An arginine on a short helix offers a binder both a positive charge to pair with and a long side chain to lie against. It belongs to our target, a pyridoxamine 5'-phosphate oxidase family protein from uncultured Bilophila sp.

Target sequence: MGRQDRFRSDREFLEGVLNDAEDMTLAMNNNGNAPYVIPVNYVLMGDSLYIHTALTGRKLDLLRQNPRVGFTAYVDVHILREKATTTFRSVYGTGTAVIVEDLEEKRAALDAITVRYKSLCPRPAPDSMLHRVAVIRIDIDSLMGKHAPGEQEALKA

The starting minibinder, 64 residues long: MRKELITRDGDTLELQGEEKDDDGYVFGTYRNVDDDSTWYAFVKEEDVDSDDVDNYRLLFISKH

This is the structural model for those sequences.
């Protein structure tokens, strides 16, 4: 059972996955040991992904040592047992992490994360939040998509 | 701060510590008992006893 090339590089597809996914998986270098790989909340703003984390911790320690990261996100995963296939839309990429120091960039990212995850909150992010949370901007270096057909398209085959 | 919060997804957050900040907000560190993750919460001092979780600005921080 052959399949067409399912790689996608068009921006509409790539941003669609990044905007639709609930979280992404972030992979960080770990000084030559197994990579540190965790799910993170994120938001896409322009050509960068923004995440937040505690002011101290393993994420920041590793990113200060090596800011290069990998990431992936995916949606629409359905198992079609009748056809022994799985549908999906996914992206994978690489980026370079920068700890955001500018307070207004930091506030904008935190507010955008709130909108994405649908928390009701006052705007803008309060000063206490700015002083207790770190924001990381991941400048995207490479991005590619892949899909296997959706449920409707798979049923046609 | 509330000792327990229930997220929109139904997870239970247990308060681990709290601190009043200078801007009229209370900062709380919570543990999600269902997956052992760490969450932060920020709530205005006047709203600390609110039953509505949306008065608490919640952030997922990390998983152990």
């Amino acid at each position: 059972m052959g399949r067409q090339d399912r790689f996608r590089s068009d921006r509409e597809f790539l941003e669609g996955v990044l905007n639709d996914a609930e979280d992404m998986t972030l992979a960080m270098n770990n000084n030559g040991n197994a990579p540190y790989v965790i799910p993170v909340n994120y938001v896409l703003m322009g050509d960068s992904l923004y995440i937040h984390t505690a002011l101290t911790g393993r994420k920041l320690d590793l990113l200060r040592q090596n800011p290069r990261v990998g990431f992936t996100a995916y949606v629409d995963v359905h198992i079609l047992r009748e056809k022994a296939t799985t549908t999906f839309r996914s992206v994978y990429g690489t980026g370079t992490a920068v700890i955001v120091e500018d307070l207004e960039e930091k506030r904008a990212a935190l507010d955008a994360i709130t909108v994405r995850y649908k928390s009701l909150c006052p705007r803008p992010a309060p000063d206490s939040m700015l002083h207790r949370v770190a924001v990381i901007r991941i400048d995207i270096d490479s991005l590619m998509g892949k899909h296997a057909p959706g449920e409707q398209e798979a049923l046609k085959a | 701060m509330r000792k327990e919060l229930i997220t929109r997804d139904g997870d239970t957050l247990e308060l681990q510590g709290e601190e009043k900040d200078d801007d009229g907000y209370v900062f709380g560190t919570y543990r999600n008992v269902d997956d052992d993750s760490t969450w932060y919460a920020f709530v205005k001092e006047e709203d600390v006893d609110s039953d509505d979780v949306d008065n608490y600005r919640l952030l997922f921080i990390s998983k152990h």

All structures and binding effects here are predictions, and they may be mistaken.

That arginine, target R132, forms salt bridges with binder E19 and D21 and rests against binder F27 and F42. The binder's fifth strand, including R57, F60 and I61, also runs along the target.

Problem: What does F60R do on the binder's fifth strand?

Solution: Predicted binding is essentially unchanged, so we keep the starting design. Arginine gives up the ring's contact with target N41 but retains the backbone hydrogen bond to target H52, suggesting that the ring contributes little.

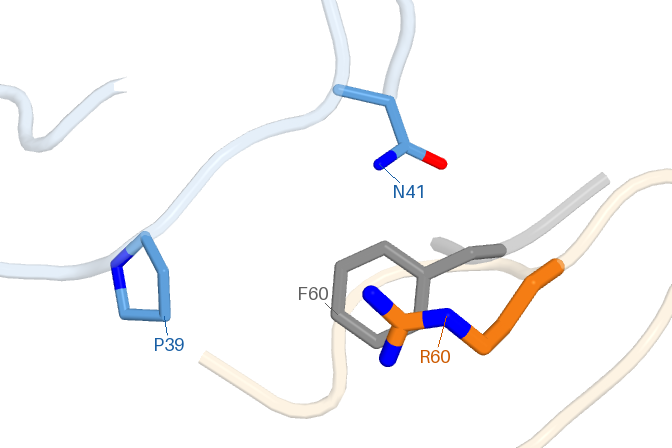
F60R near target P39 and N41, with the old side chain gray, the new one orange and target residues blue. These views use one predicted model apiece and draw its polar contacts as dashes; the description keeps to bonds found in a majority of the models.

Problem: Suppose we put tyrosine in a binder loop, with R8Y. What follows?

Solution: Predicted affinity stays about level, and R8 remains. A hydrogen bond to the backbone of target K118 gives way to packing against target Y117 and K118, perhaps an even trade.

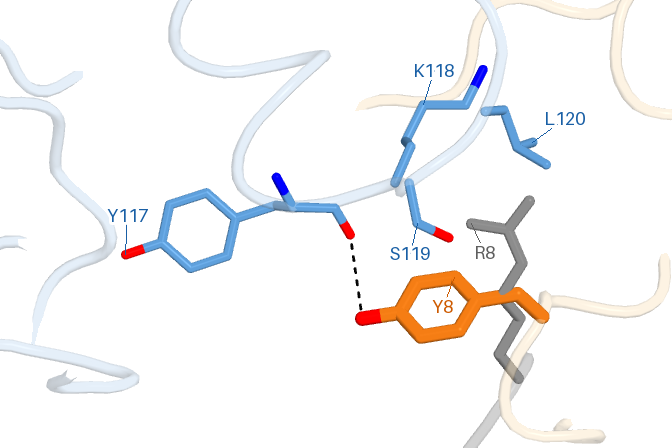
R8Y beside target Y117, K118, S119 and L120.

Problem: How does F42M/L58N, on the fourth and fifth strands, fare?

Solution: It is far less likely to bind, by the model, which cannot place it reliably. Binder F42 lies against target S128, M129, R132 and V133, whereas L58 only grazes target S119. Losing the broad ring is the likelier cause, though the changes are not tested separately.

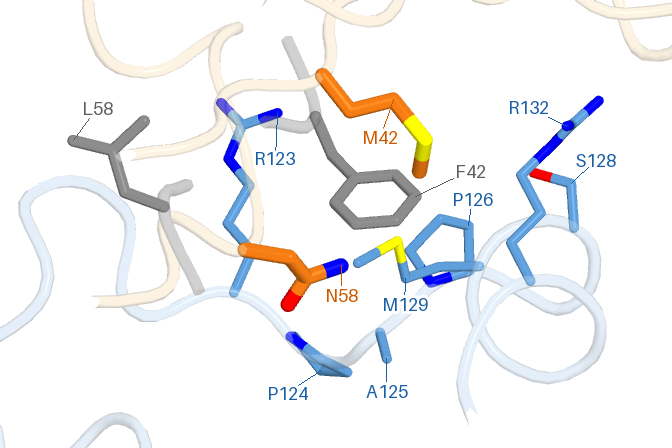
F42M/L58N with target P126, S128, M129 and R132.

Problem: What about N55Q/R57K, in a loop and the adjoining fifth strand?

Solution: Predicted affinity is higher, and this becomes the best design so far. Binder position 55 has no lasting target contact before or after. R57 makes a salt bridge to target D111 and hydrogen bonds to T114 and the L110 backbone; lysine instead lies against target L120 and P122. Its flexible chain may suit that nonpolar stretch of loop, but neither change can take the credit alone.

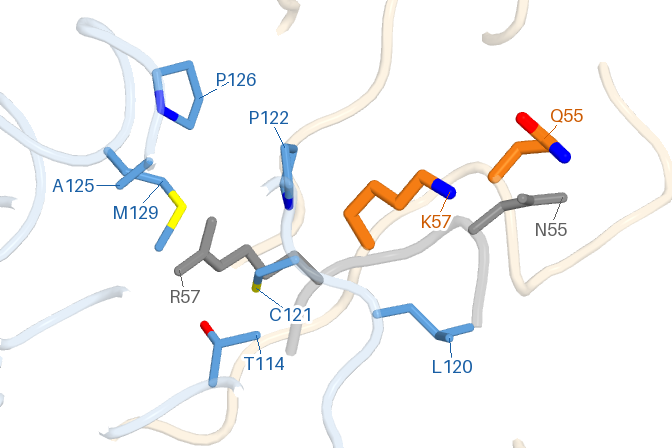
N55Q/R57K with target T114, L120, C121 and P122.

Problem: Building on that, what happens with I61M on the fifth strand?

Solution: Predicted binding is improved, and we carry M61 forward. Isoleucine touches target A54, while methionine reaches target H52, T53 and V133. A longer, unbranched side chain plausibly fits this surface more closely.

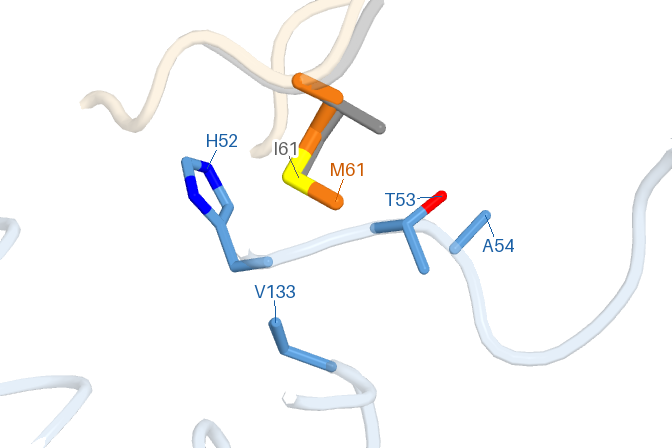
I61M among target H52, T53, A54 and V133.

Problem: Where does V48K, in a binder loop, take us?

Solution: The design is more likely to bind, by the model, so K48 joins the best design so far. Neither residue holds a target contact, but the binder shifts position. Binder D9 gains a salt bridge to target K118, and binder R8 and K44 meet target L120 and R123, respectively, while some packing elsewhere is lost. The benefit appears indirect.

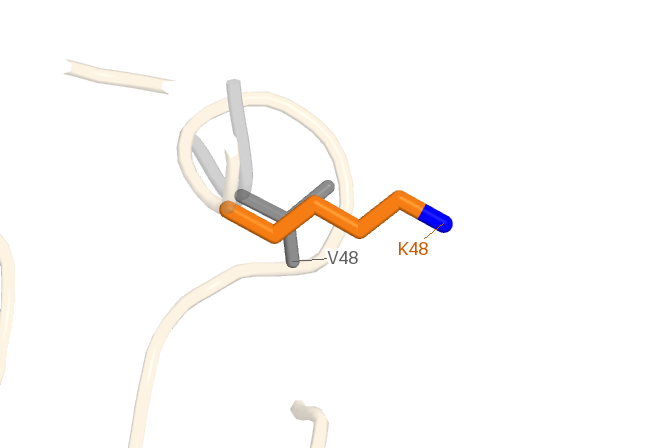
V48K, with the old binder laid onto the new pose.

Problem: What would you expect from F27L on the third strand?

Solution: Predicted binding is sharply reduced, and we keep F27. Its ring lies against target R132, and with leucine no dependable bound arrangement emerges. An aromatic face can attract arginine's charged group, an interaction that leucine presumably cannot replace.

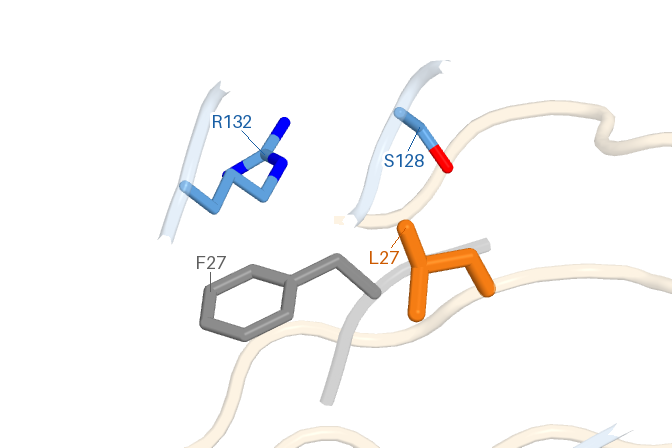
F27L beside target S128 and R132.

Problem: And if the second strand changes too, in D21L/F27L?

Solution: Predicted affinity is much lower than for the best design so far. Binder L21 still touches target S128 but loses aspartate's hydrogen bond to it and the salt bridge to target R132. Binder L27 hardly reaches R132. Both changes loosen the hold on that arginine, although F27L is already costly alone.

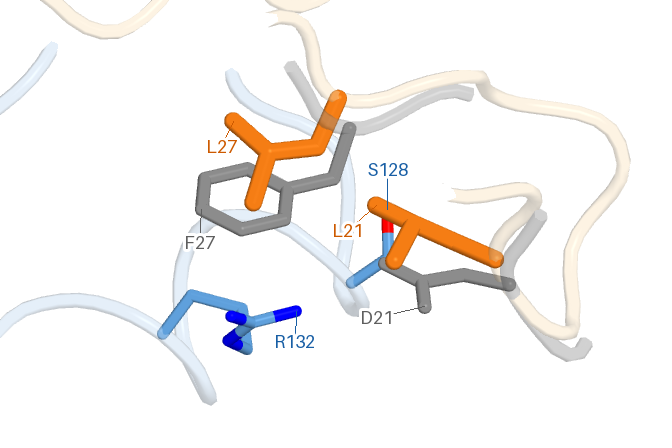
D21L/F27L facing target S128 and R132.

Problem: How about larger aromatic residues on the third strand and in a loop, with F27W/D54F?

Solution: By the model, binding becomes far less likely. Binder F27 rests on target R132 and binder D54 on target L120, but their replacements cannot be located with confidence. Tryptophan may be too bulky, or phenylalanine may upset the loop; this pair cannot tell us which.

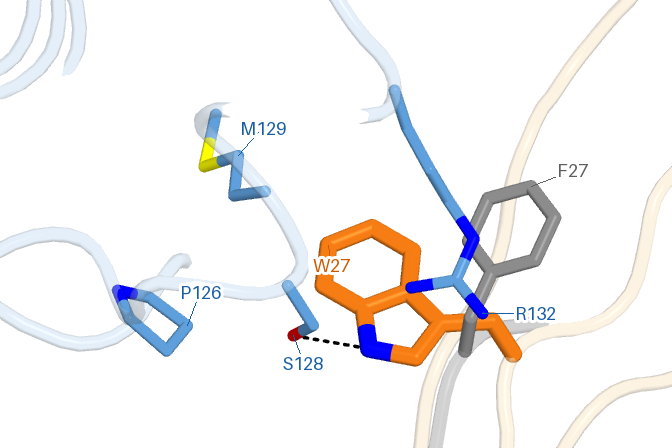
F27W near target P126, S128, M129 and R132.

Problem: What comes of V26I on the third strand?

Solution: Predicted binding is greatly reduced, so V26 stays. Neither side chain steadily touches the target. Elsewhere, salt bridges from binder D9 to target K118 and binder D47 to target R123 disappear as other contacts form. The extra bulk may alter the binder's own packing.

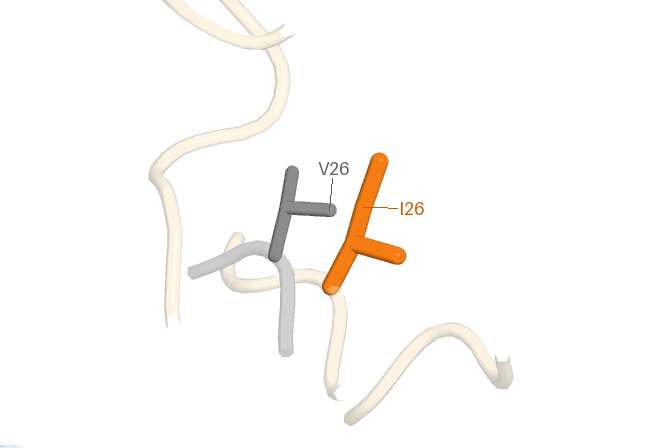
V26I, with no target residue close enough to draw.

Problem: What if the first strand carries L5I?

Solution: The result is a much lower predicted affinity. This position also lacks a steady target contact, yet binder D9 loses its salt bridge to target K118, and binder D23 its hydrogen bond to the target D127 backbone. Branching nearer the backbone might disturb how the fold presents these loops.

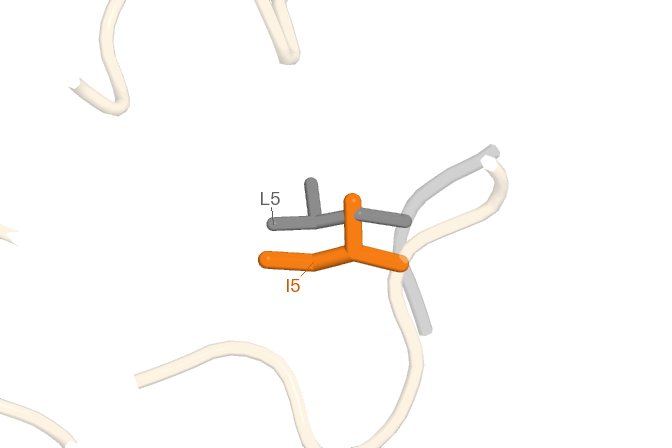
L5I, shown without any target residues.

Problem: How does the design respond to K44R/L58S, on the fourth and fifth strands?

Solution: It becomes far less likely to bind, by the model, and its placement is uncertain. In the best design so far, K44 leans on target R123 and the L58 backbone hydrogen-bonds to target S119. Serine could make that bond too, so leucine may help support the strand, but its role is not isolated.

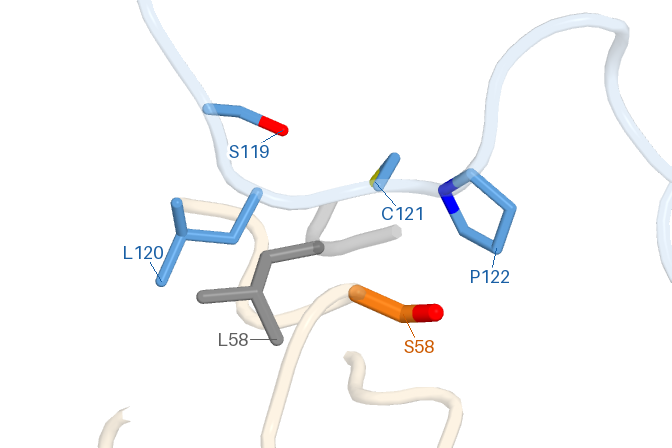
L58S alongside target S119, L120, C121 and P122.

Problem: What does F27L/K44P do to the third and fourth strands' interface?

Solution: Predicted binding is strongly reduced. Binder L27 and P44 still touch target R132 and R123, respectively, but binder D21 loses its hydrogen bond to target S128 and its salt bridge to R132. Proline may distort the strand, although F27L could account for the drop by itself.

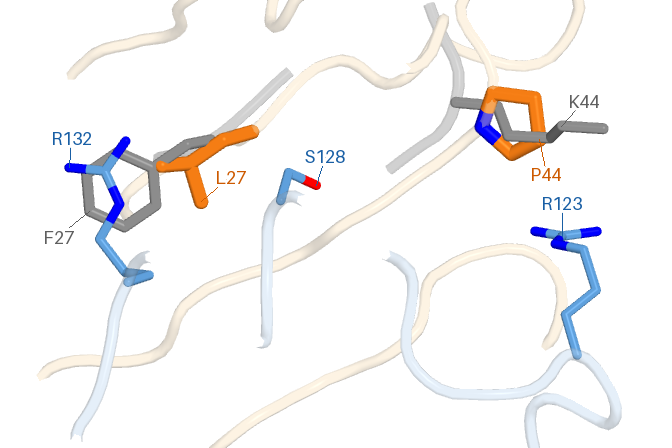
F27L/K44P with target R123, S128 and R132.

Problem: What is your guess for T38L/F60A, on the fourth and fifth strands?

Solution: The model finds this design much less likely to bind and gives no trustworthy complex. Binder T38 has no regular target partner, and F60 bonds to target H52 through its backbone. Since arginine is tolerated at 60 in the starting design, alanine may be too small, or leucine at 38 may be responsible.

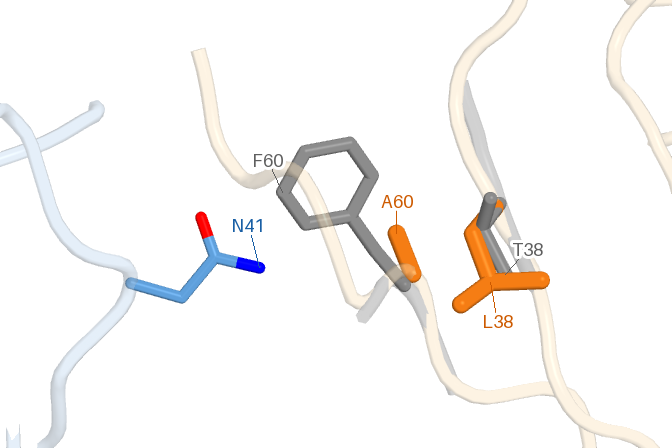
T38L/F60A laid onto the earlier design's pose, with target N41.

Problem: What happens when R8E reverses a charge in a binder loop?

Solution: Predicted affinity is far lower, and R8 is retained. Arginine packs against target L120, whereas glutamate merely brushes target K118 without forming a salt bridge. Given the earlier tolerance of tyrosine, lost packing or a negative charge beside binder D9 seems a better explanation than a need for positive charge.

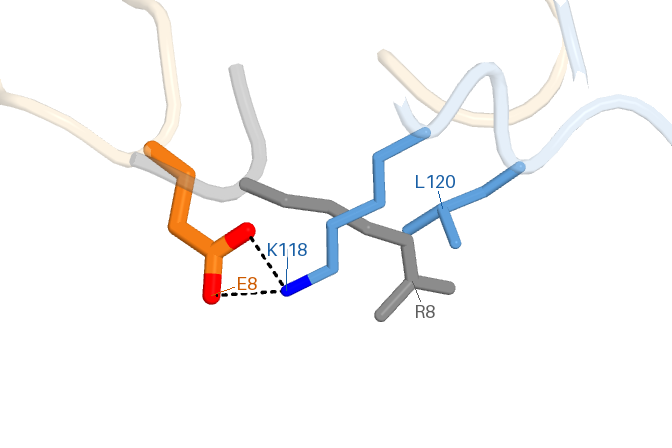
R8E near target K118 and L120.

Problem: How does T38I, on the fourth strand, compare?

Solution: Predicted binding is about unchanged, and the best design so far stands. Neither residue keeps a contact with the target. Both branch close to the backbone, which suits a strand and may explain the tolerance.

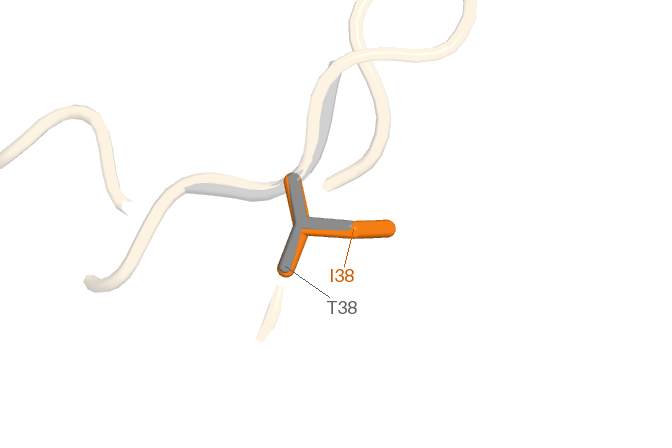
T38I, with no target residue in drawing range.

Problem: What follows from lengthening an acidic loop residue, with D23E?

Solution: There is a large reduction in predicted binding. Binder D23 hydrogen-bonds to the backbone of target D127 and S128, at the start of a helix. Glutamate only rests against D127, and the salt bridges from binder D21 to target R132 and binder D9 to target K118 also go. Aspartate's shorter reach seems suited to capping this helix.

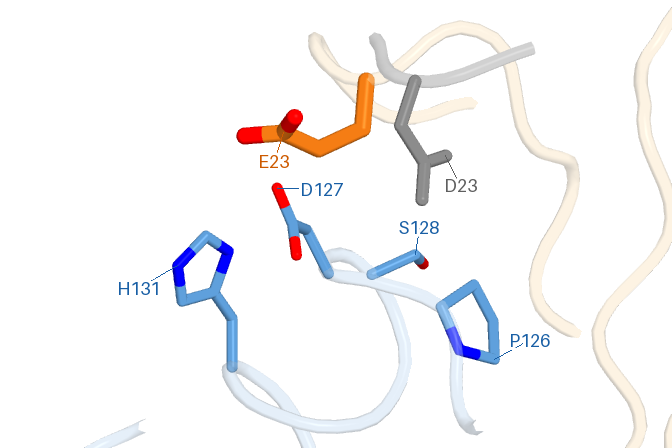
D23E by target P126, D127, S128 and H131.

The best design overall carries V48K/N55Q/R57K/I61M, and its predicted affinity is far higher than that of the start.

Final sequence: MRKELITRDGDTLELQGEEKDDDGYVFGTYRNVDDDSTWYAFVKEEDKDSDDVDQYKLLFMSKH

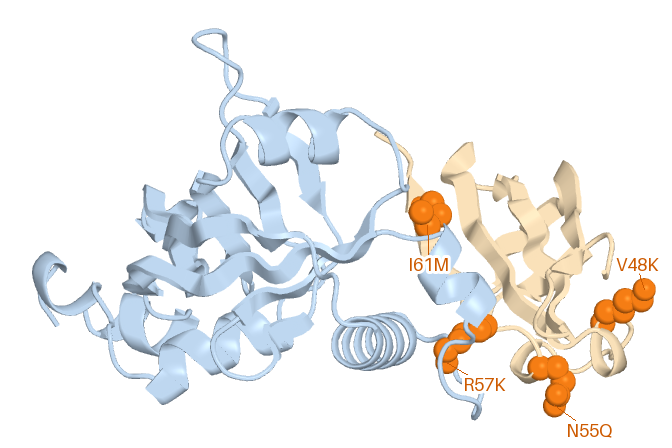
The final complex, with the target pale blue, the binder pale orange and side chains that differ from the start as orange spheres.

So what does this target want? Around its R132 helix, the predictions favor acidic binder residues at 19 and 21, phenylalanines at 27 and 42, and aspartate at 23. Single changes support F27 and D23 directly; the others rest on contacts or paired changes.

Along the binder's fifth strand, they favor methionine at 61 and lysine at 57, tested together with glutamine at 55. In the final modelled complex, M61 meets target H52 and A54, K57 pairs with target D111, and Q55 hydrogen-bonds to target R123. The backbone of binder residues 58 and 60 ties the strand to target S119 and H52. Lysine at binder position 48 appears to help indirectly.

The predictions argue against leucine at binder position 27 and glutamate at 8 or 23. They also warn against assuming that a conservative change without target contacts is harmless, as L5I and V26I show.